# Editing a nanobody against a bacterial DUF1801 protein

The target was a bacterial DUF1801 domain-containing protein, possibly just one domain of it. The site spanned its N-terminal end, several strands and neighbouring loops.

Target: MVSVDEYLAGTSAPNREALERIRRVIKQSLPDAIEQMSYGIPGFKYQGKYLCGYAAFKNHLSFFPASNAIAELHDELAGYKLSKGTIQFTLDNQIPEPLLVKLLAVRRSEIESKK

Starting nanobody: QVQLQESGGGSVQAGGSLTLSCAASGYTDNIIQMGWFRQAPGKENEGVAAILAIGGGATYADSVKGRFTISRDNAKDTVYLRMNSLKPEDTAIYYCASVDYDPEEFAFKIYWGQGTQVTVSS

Predicted starting complex, target first:
Amino acid sequence: MVSVDEYLAGTSAPNREALERIRRVIKQSLPDAIEQMSYGIPGFKYQGKYLCGYAAFKNHLSFFPASNAIAELHDELAGYKLSKGTIQFTLDNQIPEPLLVKLLAVRRSEIESKK
Amino acid sequence: QVQLQESGGGSVQAGGSLTLSCAASGYTDNIIQMGWFRQAPGKENEGVAAILAIGGGATYADSVKGRFTISRDNAKDTVYLRMNSLKPEDTAIYYCASVDYDPEEFAFKIYWGQGTQVTVSS
């Protein structure tokens, strides 16, 4: 099985830098989240539930913060290509750290409210 | 949708070599990884090898480690399985598979090829 470190080491340097930044923000925001690979992409679980994922693709990068986080913060995400569970971004239009923190906070609250 | 086309199967004597290829076409932008499964007569599907679309990290079943090599053509959506030191136990239908992310359904999807026969005679 490919580890998160092995996945990231295999990405191009610019993509790796962008994804490592997201990884660090998640670790700082939710230190109790568990890092893992799922279906070949890196992500985190929190309290046994999906928190988020992130990945490089052929022509873009993506952050996967779950659909409710995207819906709640929709107005702040106007500059990105969105789908139900995905924020697509590029190296020249990355997701700022404060917005990543907000997205994580919404998903964390959702997980915690479903005791 | 992704469509997968295998080629390169056939018959070979034990100790021989074959290379399988699998070309992906259609909507390939969200492929996460591609790989090979095999099904021998009367047995369950067995994962053989997989390779990440980004970065090329590869994994192998213990039964093929050191004999099989998976690789990906970066310019094409094509993966290869070079099979060396083939044994009769490697006789199976080999299926290409891709794991794709579907952002609209927030789900991973697996697409399968139609399979290619590999027969290794003693």

Numbering is sequential along each chain, with no antibody scheme. Edited residues are always the nanobody's, and their contact partners are the target's. Nothing was measured in a lab: both the structures and the verdicts came from computer prediction. Each mutant was built on and compared with the reference, the best design up to that point.

## 1. G55Q and E104G

G55 in CDR2 grazed target G10 and T11, while E104 in CDR3 brushed S83 and K84. The pair was predicted to boost binding and became the reference. Q55 packed against Y7, G10 and T11 and hydrogen-bonded to Y7 and the A56 backbone, whereas G104 only skimmed K84. Glutamine plausibly filled space that glycine had left empty, although this mutant could not separate the edits.

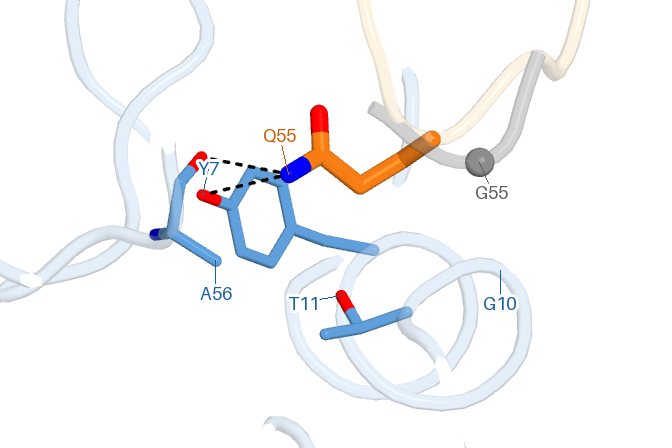
G55Q near target Y7, G10, T11 and A56, with the old side chain gray, the new one orange and target residues blue. Here and below, any dashes link polar atoms that lie close in one sampled model; the discussion ignores those that don't recur across predictions.

## 2. I32F

I32 in CDR1 rested on target G40 and I41. This mutant was far less likely to bind, by the model, and was dropped. No reliable pose emerged, so crowding by the larger ring is only a guess.

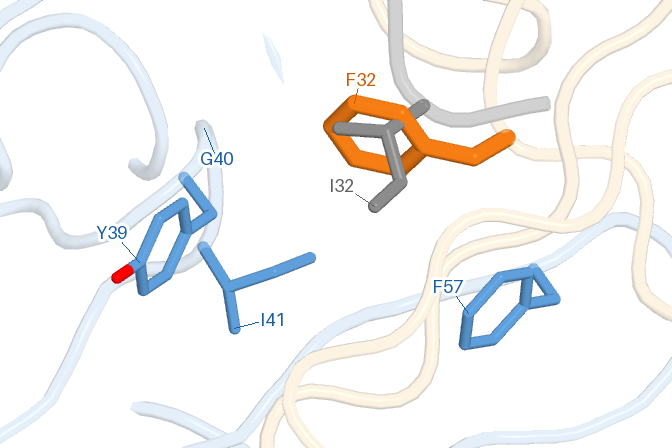
I32F with target Y39, G40, I41 and F57.

## 3. L52M and F108L

L52 in CDR2 packed against target V2 and G40, and F108 in CDR3 against Y39 and I41. Together the edits underperformed badly in silico. M52 hardly reached its partners, and L108 kept Y39 but lost I41, suggesting looser hydrophobic packing at both spots.

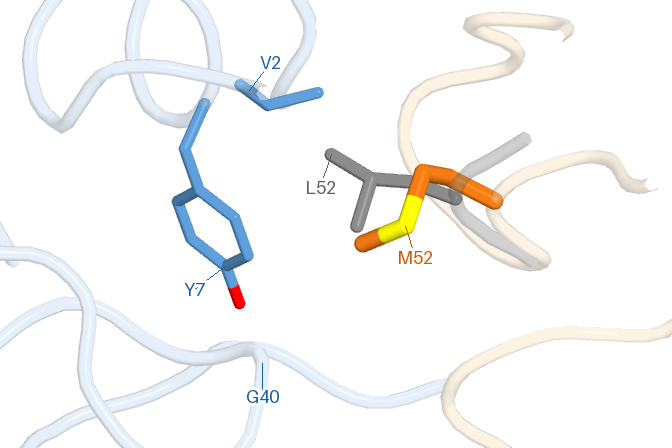
L52M beside target V2, Y7 and G40.

## 4. L52M

Here L52, the partner of target V2 and G40, was changed alone. The edit was predicted to diminish binding, though less than the preceding pair. M52 packed on V2, Y7 and G40, while nanobody Q55 traded its A56 hydrogen bond for one to T11. Branched leucine may fit this surface better than flexible methionine.

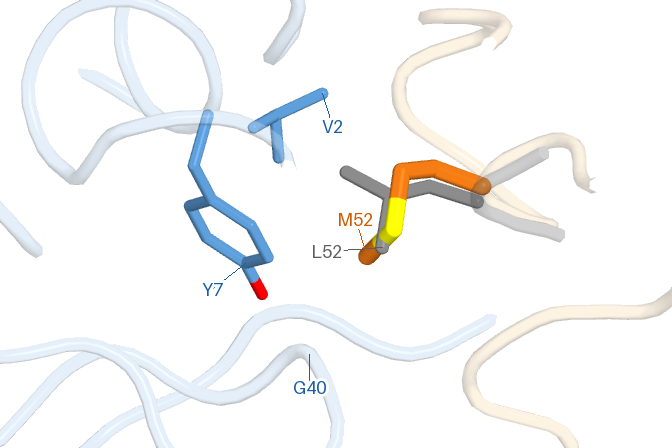
L52M with target V2, Y7 and G40.

## 5. Q33E and F106Y

Q33 in CDR1 lightly touched target Y39 and G40, and F106 in CDR3 lay against Y50, A66, K84 and G85. The mutant underperformed in silico. E33 had no stable contact, and Y106 retained only G85. Either the new charge or the added hydroxyl could have been responsible.

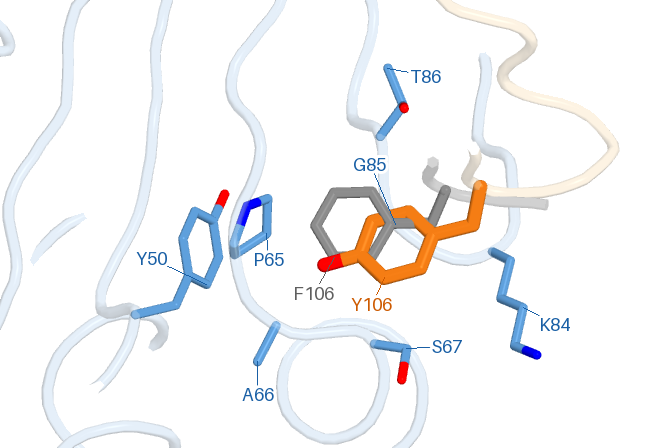
F106Y among target Y50, A66, K84 and G85.

## 6. D29I

D29 in CDR1 just reached target F57. By the model, isoleucine made the nanobody less likely to bind. I29 did pack on H60, so the contacts did not explain the loss.

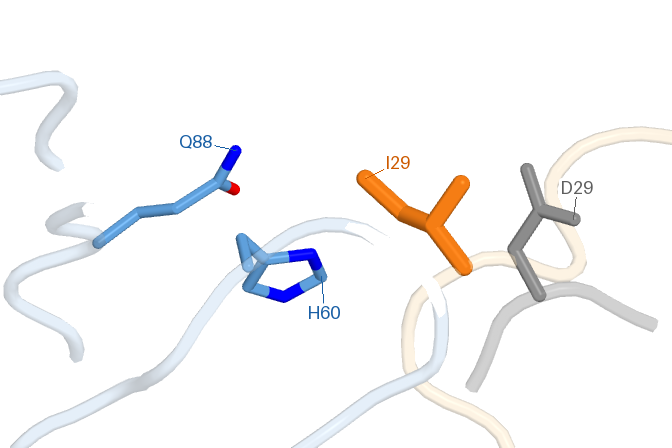
D29I near target H60 and Q88.

## 7. I31L

I31 in CDR1 had no consistent target contact. The leucine version outperformed the reference in silico and replaced it. L31 only grazed F57, but nanobody Y101 now packed on that ring, hinting at an indirect effect on loop positioning.

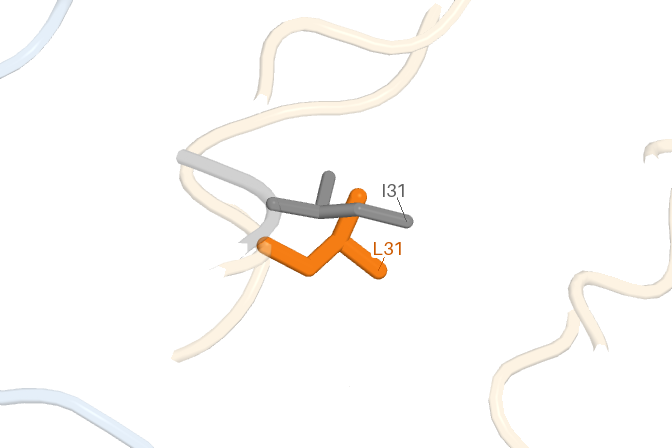
I31L, with no target residue close enough to draw.

## 8. D29W and G57M

D29 now skimmed the target loop from F57 to H60, and G57 in CDR2 brushed V2. These edits were predicted to diminish binding. W29 packed on K81 and M57 on E6, but CDR3 lost contacts with S83 and G85. The bulkier side chains may have shifted the pose.

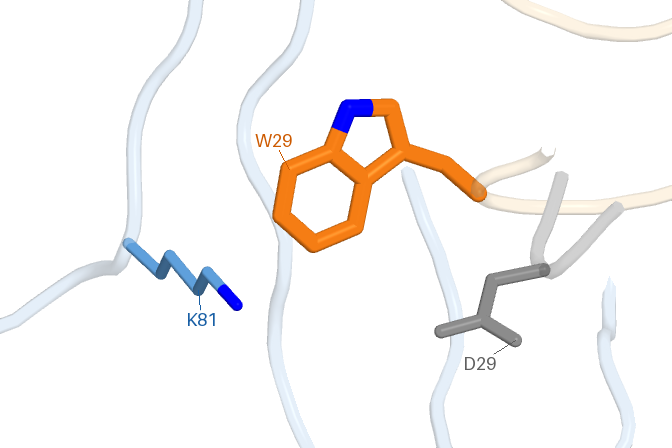
D29W near target K81, with the old binder overlaid on the new pose.

## 9. Q55G and Y101E

Q55 engaged target Y7, G10, T11 and A56. Y101 in CDR3 packed on F57, F64 and T86 and hydrogen-bonded to T86. Predicted binding was about unchanged, so the reference stayed. G55 merely brushed G10, whereas E101 kept the packing and hydrogen-bonded to H60, S62 and Q88. A loss at one position may have cancelled a gain at the other.

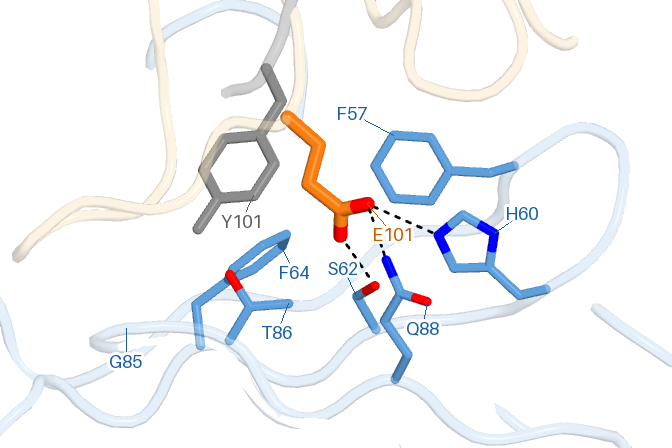
Y101E among target F57, H60, S62, F64, T86 and Q88.

## 10. D29T and P103L

D29 lay loosely along target F57 to H60, and the backbone of P103 in CDR3 hydrogen-bonded to S83. This mutant was less likely to bind, by the model. T29 made only faint contacts, and L103 lost the bond. Proline's rigidity may have helped shape the loop, but every mutant replacing D29 also fell behind, leaving the cause open.

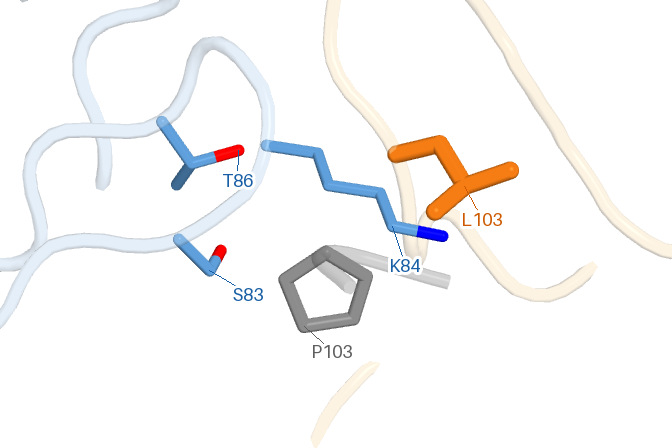
P103L beside target S83, K84 and T86.

## 11. I54F

I54 in CDR2 packed against target K58. Phenylalanine performed about equally in silico and was not kept. F54 added packing on F57, so this spot apparently had room for a ring without rewarding it.

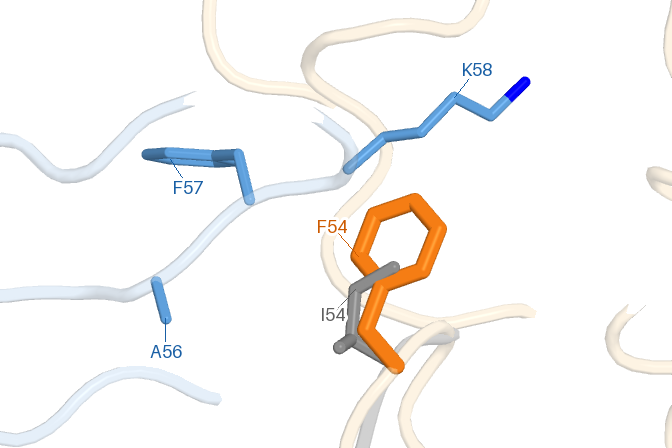
I54F next to target A56, F57 and K58.

## 12. G57L and Y101E

G57 grazed target V2, while Y101 sat against F57, F64 and T86. The combination was predicted to boost binding and became the reference. L57 packed on V2 and E6, and E101 again bonded to H60, S62 and Q88. Glutamate seemed well suited here, with its methylenes against the aromatic rings and its carboxylate among hydrogen-bond donors. Neither edit was tested alone, so the credit is shared.

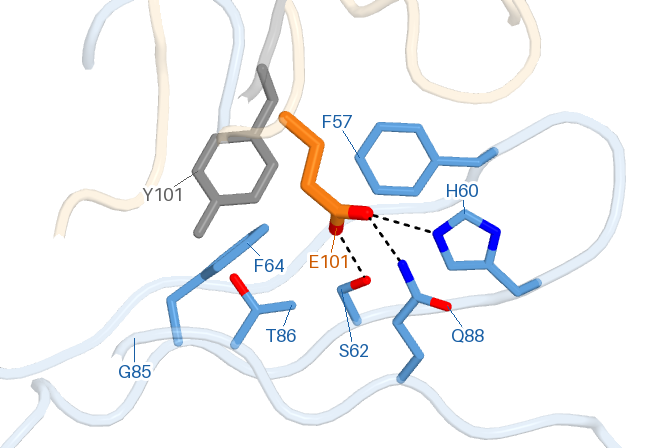
Y101E with target F57, H60, S62, F64, T86 and Q88.

## 13. G104D

G104 lightly touched target K84 and G85. With aspartate, the nanobody was about as likely to bind, by the model, and glycine stayed. D104 only brushed S83 and K84, suggesting that an acid gained little from the nearby lysine.

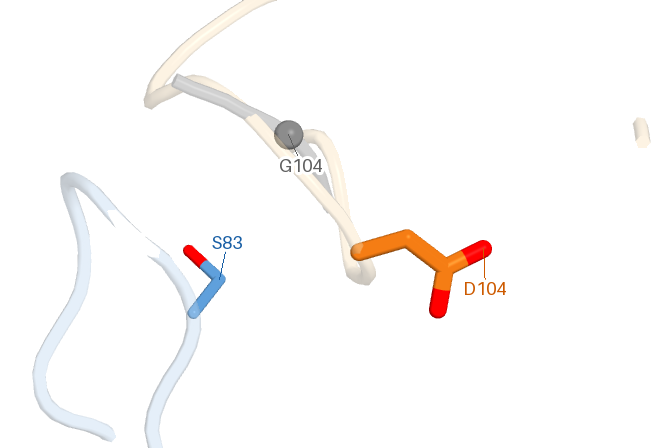
G104D near target S83.

## 14. Q33S and L52K

Q33 now hydrogen-bonded to the target's Y39 backbone, and L52 packed on V2 and G40. A steep drop in binding was predicted. S33 lost steady contact, while K52 still lay against V2 and G40. Placing a charge on that nonpolar patch was probably costly, though the lost bond may also have mattered.

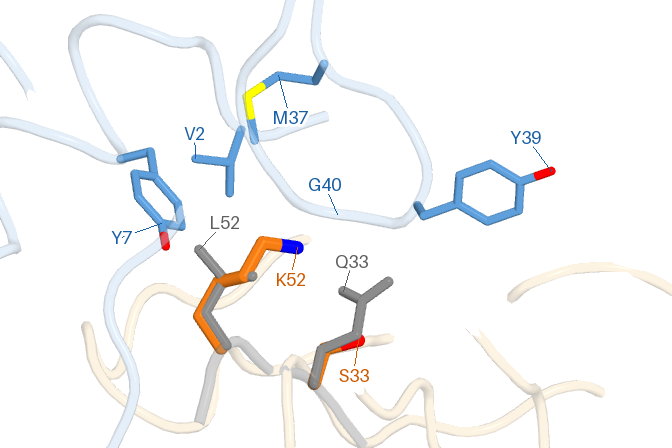
L52K and Q33S with target V2, Y7, M37, Y39 and G40.

## 15. E101D and I110F

E101 bonded to target H60, S62 and Q88, and I110 in CDR3 rested on Y39. The mutant underperformed in silico. F110 kept Y39, but D101 exchanged those bonds for one to T86. Being a methylene shorter, aspartate probably could not reach them, although I110F was not cleared of blame.

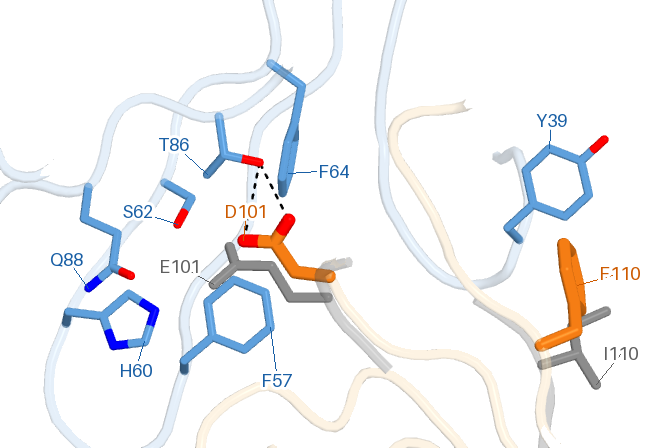
E101D and I110F with target Y39, H60, S62, T86 and Q88.

## 16. Q55G

Q55 hydrogen-bonded to target Y7 and T11 and packed on Y7 and G10. Reverting it was predicted to diminish binding, and G55 kept only a faint touch on G10. This isolated glutamine's value and supported the idea that Y101E had offset its removal in mutant 9.

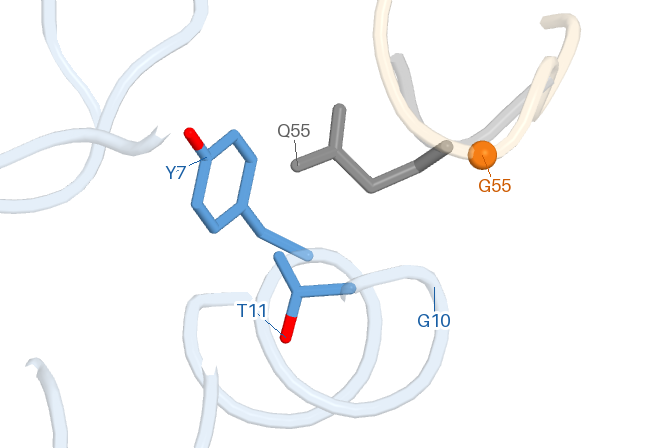
Q55G beside target Y7, G10 and T11.

## 17. A107P

A107 in CDR3 packed against target F64. Proline made binding more likely, by the model, and this mutant became the reference. P107 kept F64, nanobody P103 regained its backbone bond to S83, and V99 and F106 packed on Y39 as Q33 and I110 lost their contacts there. Proline may have stiffened CDR3 in a favorable shape.

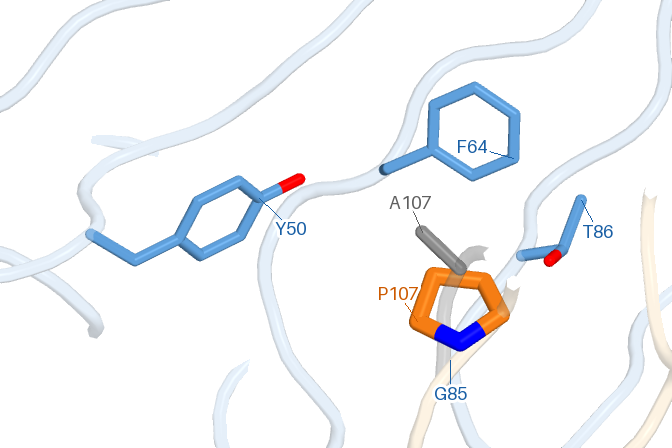
A107P with target Y50, F64, G85 and T86.

## 18. I32F and E101Y

I32 packed on target G40, I41 and F57, while E101 touched F57 and F64 and bonded to H60, S62 and Q88. The pair underperformed by a wide margin in silico. F32 added Y39, but Y101 kept only F64, and CDR3 lost bonds to K84 and S67. Since I32F had already fared badly alone, both crowding and the missing carboxylate were plausible causes.

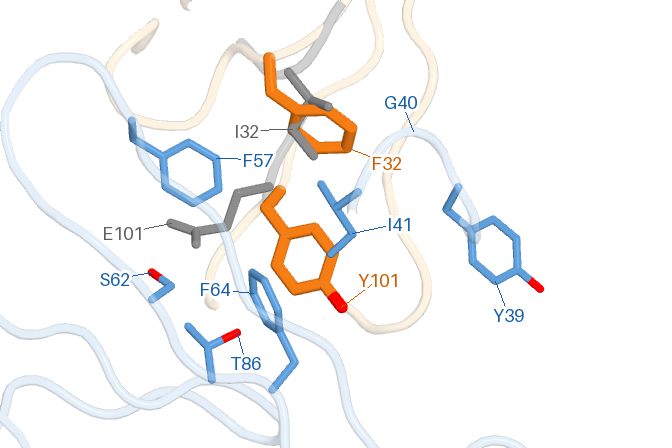
E101Y and I32F with target Y39, G40, I41, F57, S62 and F64.

## What the predictions favor

The best design was mutant 17, carrying I31L, G55Q, G57L, Y101E, E104G and A107P. It far outperformed the starting nanobody in silico and had a confidently modelled interface.

Final nanobody: QVQLQESGGGSVQAGGSLTLSCAASGYTDNLIQMGWFRQAPGKENEGVAAILAIQGLATYADSVKGRFTISRDNAKDTVYLRMNSLKPEDTAIYYCASVDEDPGEFPFKIYWGQGTQVTVSS

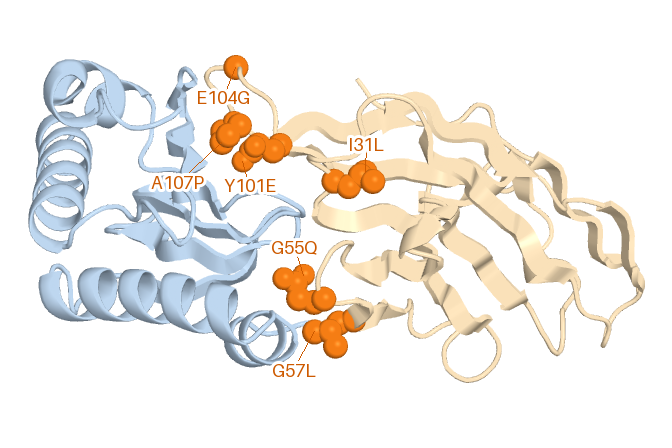
The final complex, with the target pale blue, the nanobody pale orange and the changed side chains as orange spheres.

The predictions favored aliphatic side chains on the target's V2, G40 and I41 surface, supplied by nanobody I32, L52 and L57. Target Y7 and T11 suited a hydrogen-bonding glutamine at nanobody position 55. At 101, glutamate appeared to offer the length and charge to pass target F57 and F64 and reach H60, S62 and Q88.

In CDR3, the favored design placed P107 on target F64 and F108 across Y39, I41 and F64, with the backbone of P103 and G104 bonding to target S83 through G85. Leucine beat isoleucine at nanobody position 31, while 54 and 104 tolerated the swaps tried.

The edits to avoid, by the model, were phenylalanine at 32, methionine at 52, glycine at 55 and isoleucine at 29. Lysine at 52, aspartate at 101 and the changes at 33, 103, 106, 108 and 110 lost only in pairs, so those warnings are less certain.